# Editing a minibinder against an EthD domain

The target was an EthD domain-containing protein from Actinomycetota.

Target sequence: MMMLTCLVRRKPGMSPEEFHRYWRDRHGPFVASTKSGSYVVRYEQHHRALADYPPEDDGGFDGVTVQWFRSRADYEAHVSAPDFAEVWADIERFLDVDRLTYVLTDETAVIVDGDA

Starting binder: SAERERLKEKLKRLKAAVKEIKASIGDPEKFAEAMRELKRVLASPGTEFFKAILDIPARENPEQVGALGDVAIASYERKIAQ

Structure prediction before any mutation:
């Protein structure tokens, strides 16, 4: 299984509140409705809590995305789907695409597996 | 402005590189050369994510690379329009 993890920053000029609302309520459902998104078996958004922001912009990460794919071929199909262009255009509306940090992994080692 | 001219020049190179990818269907040596050039263009600021997608080991497919290249072109066109 292929896993993409991306640390994201909000688009310059966007408030944390605007960013988290758009990401959760607009971008997430949009991706889930696309052909490109149909290749994702699990999609998580990890939101920095609004209470954790300092009074001034610290330039830090606003959240983390985690997306799982059944295979490398499905990851390739995701980024090559006819509507991936629209997914990327939507990403540009709320993310700082010039400062994306990410890693693609294919192995998970569970060291501790406790119940919450 | 100097920044806008730099973006326009990169857009020209990006379009040319994607054109060569599309022209390389059925020609593995041409595809390999075009891929090296495309990755070189994408490595400069503003398209690093697209290069990183192409750096992920996979069976190379000129049609898929061309499609991703078109997304990168559209992205850069929006940058210039700002």
């Amino acid at each position: 299984m292929m896993m993409l993890t991306c640390l994201v920053r909000r688009k310059p000029g966007m408030s944390p509140e605007e960013f988290h609302r758009y990401w959760r309520d607009r971008h997430g459902p949009f991706v889930a409705s696309t052909k490109s998104g149909s290749y994702v078996v699990r999609y998580e958004q990890h939101h920095r809590a609004l209470a954790d922001y300092p009074p001034e912009d610290d330039g830090g990460f606003d959240g983390v995305t985690v997306q799982w794919f059944r295979s490398r071929a499905d990851y390739e199909a995701h980024v090559s789907a006819p509507d991936f262009a629209e997914v990327w255009a939507d990403i540009e509306r709320f993310l700082d695409v010039d400062r994306l940090t990410y890693v693609l992994t294919d192995e998970t080692a569970v060291i501790v597996d406790g119940d919450a | 402005s100097a920044e806008r001219e730099r973006l326009k020049e990169k857009l020209k190179r990006l379009k040319a590189a994607v054109k060569e990818i599309k022209a390389s269907i059925g020609d593995p040596e041409k595809f390999a050369e075009a891929m090296r050039e495309l990755k070189r263009v994408l490595a400069s600021p503003g398209t690093e994510f697209f290069k990183a997608i192409l750096d992920i080991p996979a069976r190379e497919n000129p049609e898929q690379v061309g499609a991703l290249g078109d997304v990168a072109i559209a992205s850069y066109e929006r940058k210039i329009a700002q």

All structures and binding effects here are computed predictions, and none has been tested by experiment.

## Round 1

We began with Pro57 to Gln, in the binder's third helix, where the proline had made a backbone hydrogen bond to target Arg72. For this edit, predicted binding was much higher, and the design became the incumbent.

The glutamine hydrogen-bonded to the backbone of target Val79 and rested against Ser80. The whole pose shifted, giving up some contacts but bringing binder Phe49 onto target Leu4 and Cys6, and binder Ile53 onto target Phe84. A side-chain donor, which proline lacks, probably helped anchor this new seating.

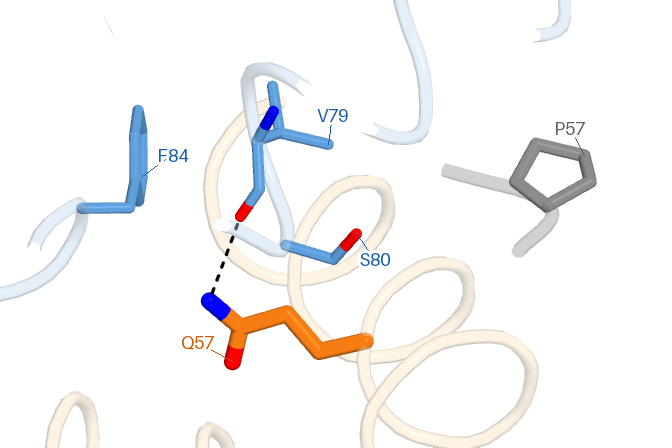
Pro57 to Gln near target Val79, Ser80 and Phe84, with the old binder laid onto the new pose, the old side chain gray, the new one orange and target residues blue. Dashes in these pictures mark polar contacts in a single prediction; only those that persist from model to model count as bonds in the text.

## Round 2

Next came Phe50 to Leu, where the third helix lay against target Trp88. As a result of this edit, computed affinity held, and the incumbent stayed. Leucine also reached the tryptophan, so the contact apparently needed no aromatic ring.

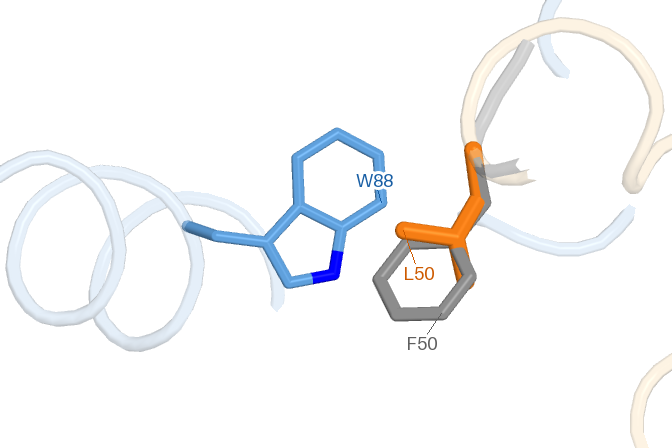
Phe50 to Leu beside target Trp88.

## Round 3

This round combined Phe50 to Val with two fourth-helix edits, Leu68 to Ile and Val71 to Met. The first two positions had touched target Trp88, and the third Ala85 and Ala89. Put simply, the edits were predicted to make the binder stick far less tightly.

All three kept their partners, and Ile68 added target Phe84 and Ala85, but binder Ile53 lost Trp88. Reshaping this hydrophobic cluster may have spoiled its fit, though no single edit could be blamed.

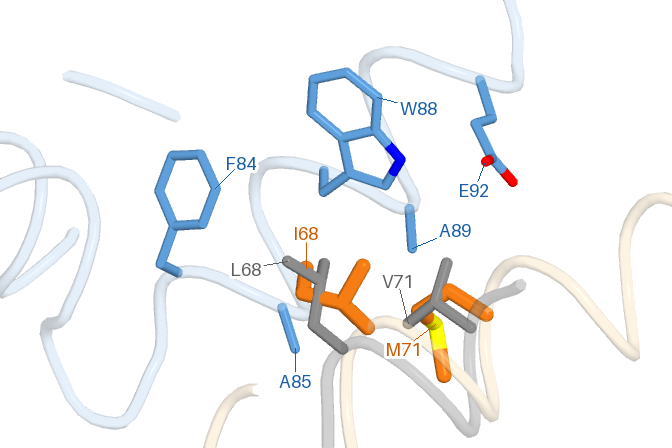
Val71 to Met and Leu68 to Ile near target Phe84, Ala85, Trp88 and Ala89.

## Round 4

Here the edits were Phe49 to Leu, Leu68 to Lys and Arg78 to Tyr. On the target, the phenylalanine had touched Leu4, Cys6, Trp88 and Tyr102, the leucine had touched Trp88, and the arginine had formed a salt bridge with Glu92. For this set, predicted binding was much lower.

No reliable bound arrangement emerged. Burying lysine's charge against the tryptophan was one plausible cost.

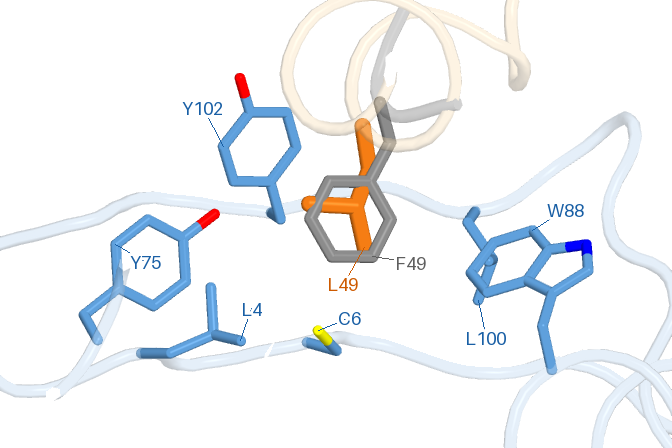
Phe49 to Leu near target Leu4, Cys6, Trp88 and Tyr102.

## Round 5

We then tried Glu48 to Leu, Phe50 to Tyr, Gln57 to Ile and Val71 to Leu. In that order, the old residues had grazed target Tyr102, leaned on Trp88, bonded to the Val79 backbone, and covered Ala85 and Ala89. As a result of these edits, modelled affinity decreased sharply.

Isoleucine could not make the glutamine's hydrogen bond. Leu71 reached target Trp88, while nearby binder Ser75 lost its bond to target Glu92. Either lost bond could have contributed.

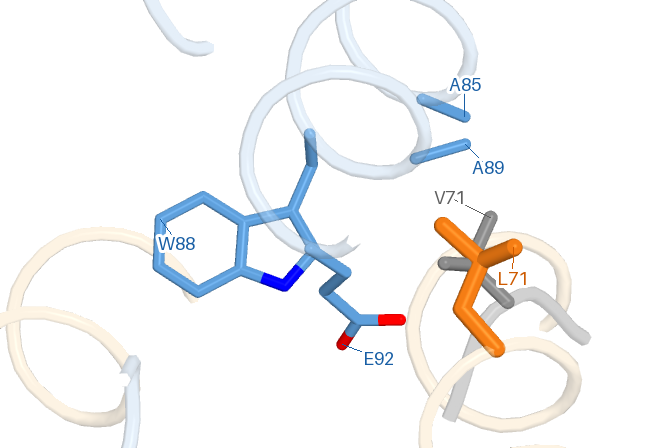
Val71 to Leu near target Ala85, Trp88, Ala89 and Glu92.

## Round 6

Ile56 to Leu changed a third-helix residue that sat against target Glu76 and Val79. Put simply, the binder was expected to stick less tightly. Leucine had the same partners, so the contacts did not explain the drop. Isoleucine's branch near the backbone may simply have fitted better.

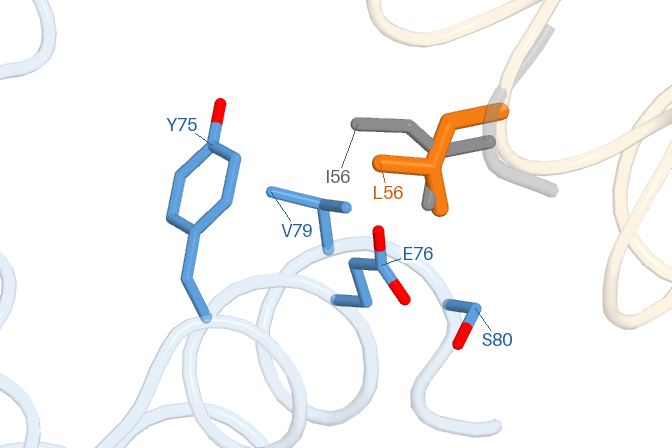
Ile56 to Leu near target Glu76 and Val79.

## Round 7

This round brought Ala52 to Asn, Ile53 to Met, Val71 to Asp and Arg78 to Val. On the target, these positions had respectively brushed Tyr102, nestled among Val79, Phe84 and Trp88, covered Ala85 and Ala89, and paired with Glu92. For the combination, predicted binding was far lower.

Asn52 and Met53 kept their neighbours, but Val78 found no stable partner. Asp71 put a charge against target Ala85, Trp88 and Ala89, a likely penalty because nonpolar surfaces cannot replace the water a carboxylate sheds.

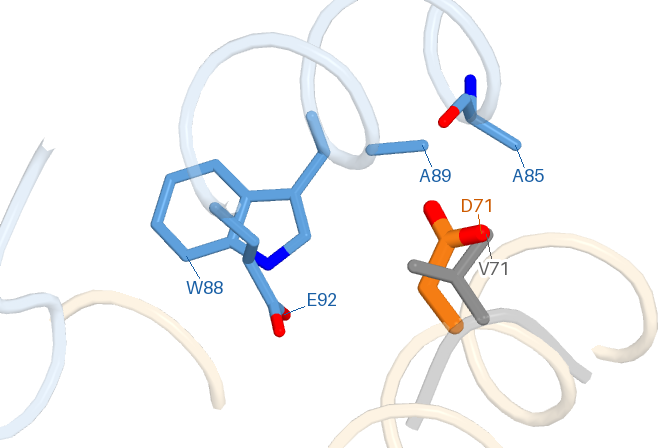
Val71 to Asp near target Ala85, Trp88 and Ala89.

## Round 8

Ala67 to Phe enlarged a fourth-helix residue that had only skimmed target Ala85. With this edit, computed affinity held, and we kept the incumbent. The ring made equally faint contact, suggesting that it lay at the rim with little to grip.

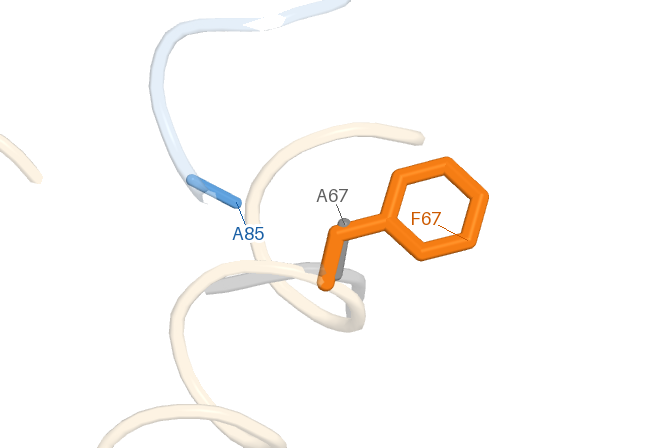
Ala67 to Phe beside target Ala85.

## Round 9

Next were Phe49 to Ser, Phe50 to Ile, Arg59 to Asn and Val71 to Trp. The phenylalanines had shared target Trp88, the arginine had formed a salt bridge with Glu76, and the valine had faced Ala85 and Ala89. Put simply, the binder was predicted to stick much less tightly.

The complex could not be modelled with confidence. Lost hydrophobic surface, a lost charge pair and crowding at binder position 71 were all possible causes.

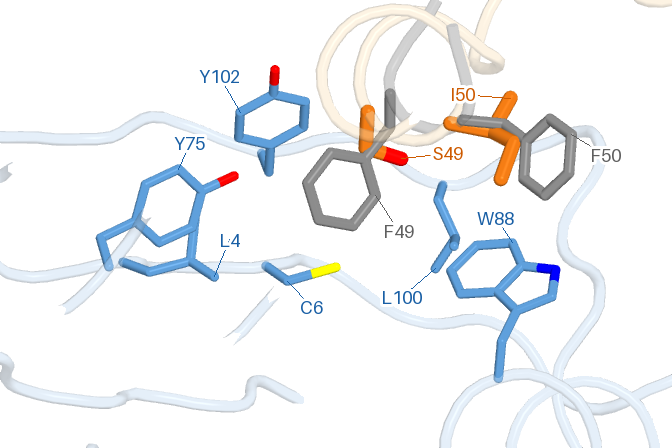
Phe49 to Ser and Phe50 to Ile near target Leu4, Cys6, Trp88 and Tyr102.

## Round 10

Gly46 to Leu altered the loop before the third helix, which lightly touched target Val97 and Asp98. For this edit, predicted binding was lower.

Leucine only grazed Asp98. Binder Thr47 gained target Asp98 and Leu100, but binder Phe49 and Ile53 lost target Cys6 and Trp88, respectively. The loop probably relied on glycine's flexibility to seat the helix.

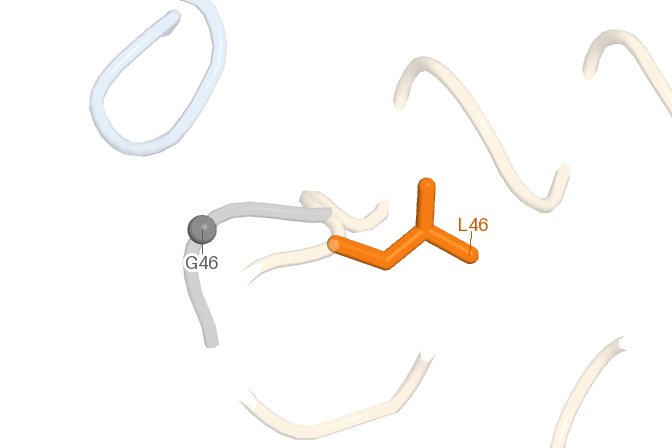
Gly46 to Leu, with the old binder laid onto the new pose and no target residue close enough to be drawn.

## Round 11

Phe50 to Tyr, now alone, added a hydroxyl to the ring against target Trp88. After this edit, computed affinity held, leaving the incumbent in place. Tyrosine kept the contact, so it was unlikely to have caused the loss in round 5 by itself.

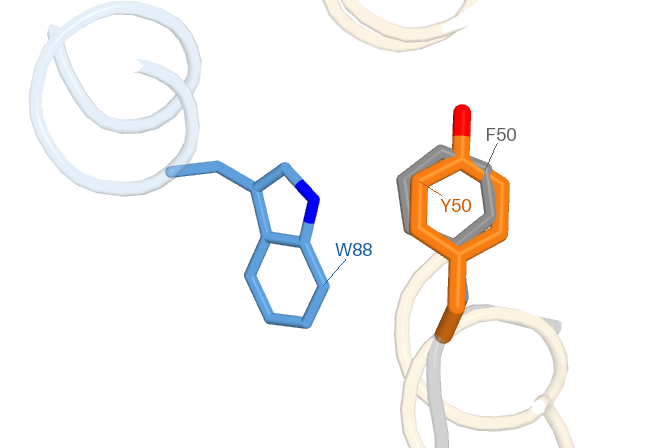
Phe50 to Tyr beside target Trp88.

## Round 12

We then combined Phe49 to Leu, Ala52 to Ser, Glu60 to Lys and Arg78 to Asp. Phe49 had reached target Leu4, Cys6, Trp88 and Tyr102, the last of which Ala52 brushed. Glu60 had sat near the like charge of target Glu76, and Arg78 had paired with target Glu92. Put simply, the binder was predicted to stick more tightly, and it became the incumbent with all four edits.

Leu49 retained Trp88 and Tyr102, and Ser52 remained marginal. Lys60 removed the like-charge pairing, while Asp78 formed a salt bridge with target Lys11. Better charge matching was a plausible reason, though no edit was isolated. Leucine at 49, also present in round 4, was evidently tolerable in this company.

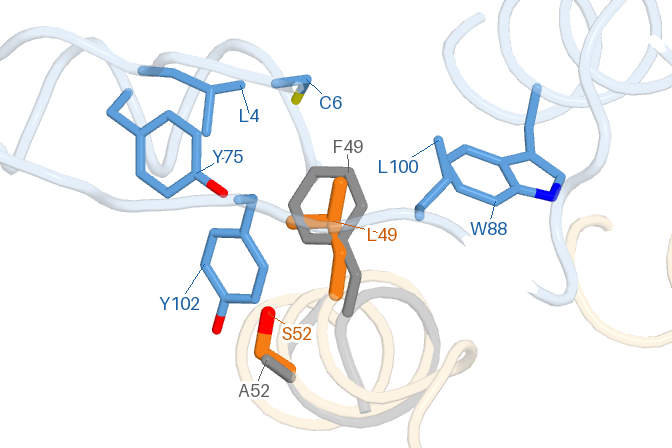
Phe49 to Leu and Ala52 to Ser near target Leu4, Cys6, Trp88 and Tyr102.

## Round 13

The edits here were Lys51 to Leu, Asn61 to Ala and Gln64 to Asn. The lysine had had no lasting partner, the loop asparagine had bonded to the backbone of target Ser80, and the fourth-helix glutamine had touched target Pro82. For this trio, predicted binding was higher, and all three passed into the new incumbent.

Asn64 took over the bond to the Ser80 backbone, Ala61 hardly touched that serine, and Leu51 stayed out of the interface. Binder Leu68 gained target Ala85, while binder Leu49 lost target Trp88. Making the bond from a helix may have seated the binder better, but the credit could not be divided.

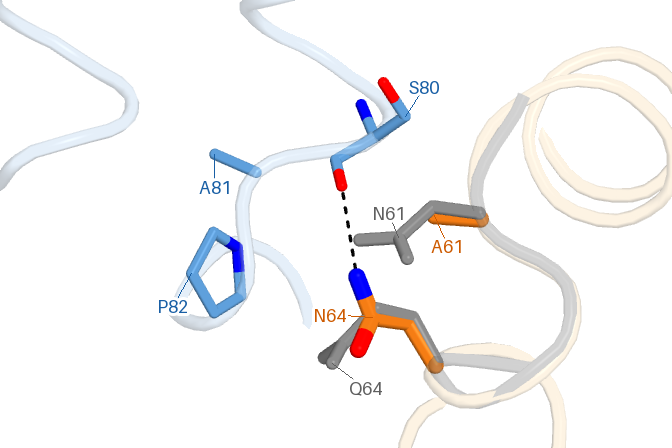
Gln64 to Asn and Asn61 to Ala near target Ser80, Ala81 and Pro82.

## Round 14

Lys60 to Val replaced a third-helix residue in faint contact with target Glu76 and Ser80. As a result, modelled affinity was about unchanged, and the incumbent stood. Valine rested on Ser80, suggesting that a positive charge was unnecessary here.

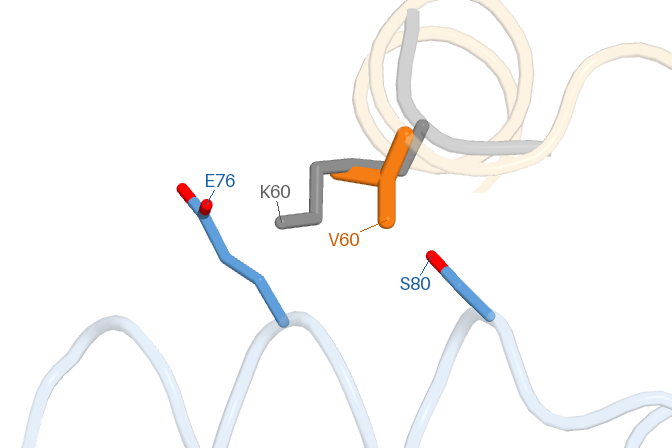
Lys60 to Val near target Glu76 and Ser80.

## Round 15

Val71 to Phe enlarged a residue that by now touched target Ala85, Trp88, Ala89 and Glu92. Put simply, the binder was expected to stick far less tightly.

The ring lost Ala85, and binder Asp78 lost its salt bridge to target Lys11. The extra bulk probably wedged the fourth helix out of position.

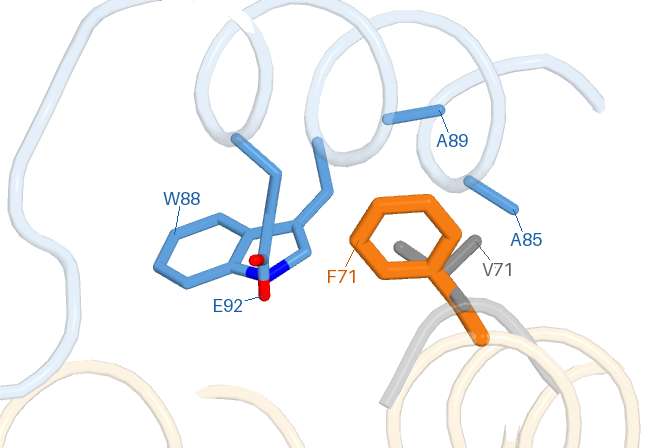
Val71 to Phe near target Ala85, Trp88, Ala89 and Glu92.

## Round 16

This round made three third-helix edits: Glu48 to Pro, Ile53 to Val and Ile56 to Met. The old residues had respectively skimmed target Tyr102, lain among Val79, Phe84 and Trp88, and touched Glu76 and Val79. For these edits, predicted binding was much lower.

Val53 fell short of Trp88, while Met56 kept its partners. Despite gains elsewhere, binder Gly46 lost its backbone hydrogen bond with target Leu100. Proline may have distorted the nearby loop, or methionine, like leucine earlier, may have fitted poorly.

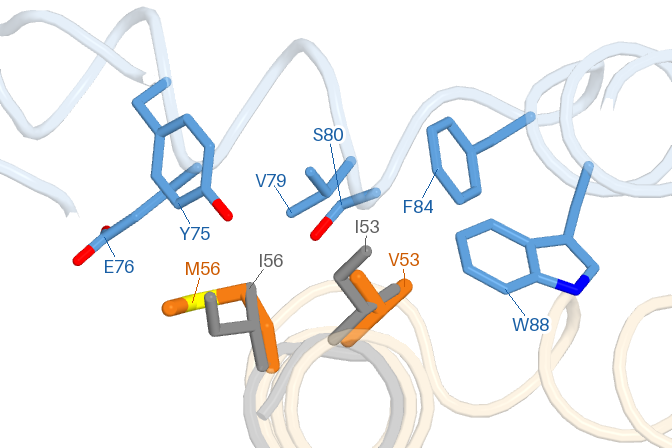
Ile56 to Met and Ile53 to Val near target Glu76, Val79, Phe84 and Trp88.

## Round 17

Ile53 to Val, alone, shortened the side chain against target Val79, Phe84 and Trp88. With this edit, computed affinity held, and the incumbent remained.

Valine lost Trp88, but binder Leu49 regained it, perhaps compensating. The previous round's loss therefore probably involved the proline, the methionine or both.

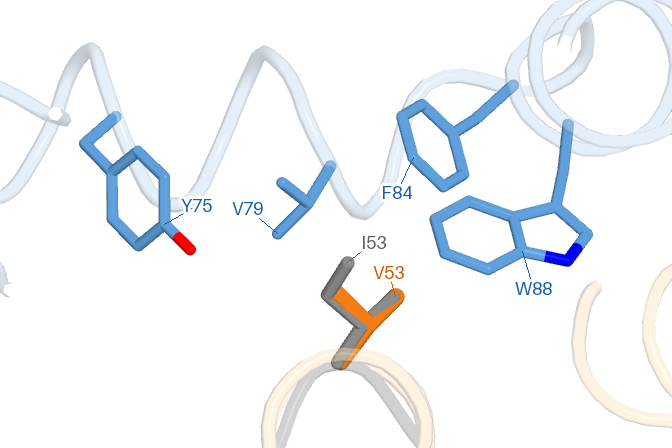
Ile53 to Val near target Val79, Phe84 and Trp88.

## What the predictions favored

The best design came from round 13 and carried the edits of rounds 1, 12 and 13. It had a confidently modelled interface and was predicted to bind far better than the start.

Final binder: SAERERLKEKLKRLKAAVKEIKASIGDPEKFAEAMRELKRVLASPGTELFLSILDIQARKAPENVGALGDVAIASYEDKIAQ

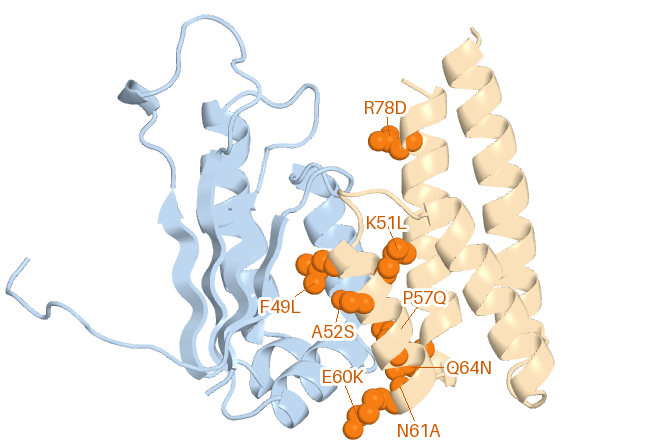
The final complex, with the target pale blue, the binder pale orange and side chains that differ from the start as orange spheres.

The predictions favored hydrophobic cover over target Val79, Phe84, Ala85, Trp88 and Ala89, supplied by binder Phe50, Ile53, Ile56, Leu68 and Val71, with Leu49 against target Tyr102. Position 50 also accepted leucine or tyrosine, and 53 accepted valine. Position 56 preferred isoleucine, and 71 a compact, nonpolar valine.

Around that patch, the favored design bonded to the target's backbone, through binder Gln57 to Val79, Asn64 to Ser80, and Gly46 to Leu100. Binder Ser75 hydrogen-bonded to target Glu92, and binder Arg59, Asp78 and Lys79 met opposite charges at target Glu76, Lys11 and Asp98.

The predictions argued against bulk at binder positions 46 and 71 and against leucine at 56. Less certainly, since these came only with other edits, they discouraged charges at 68 or 71, proline at 48, and an acid at 60 facing target Glu76.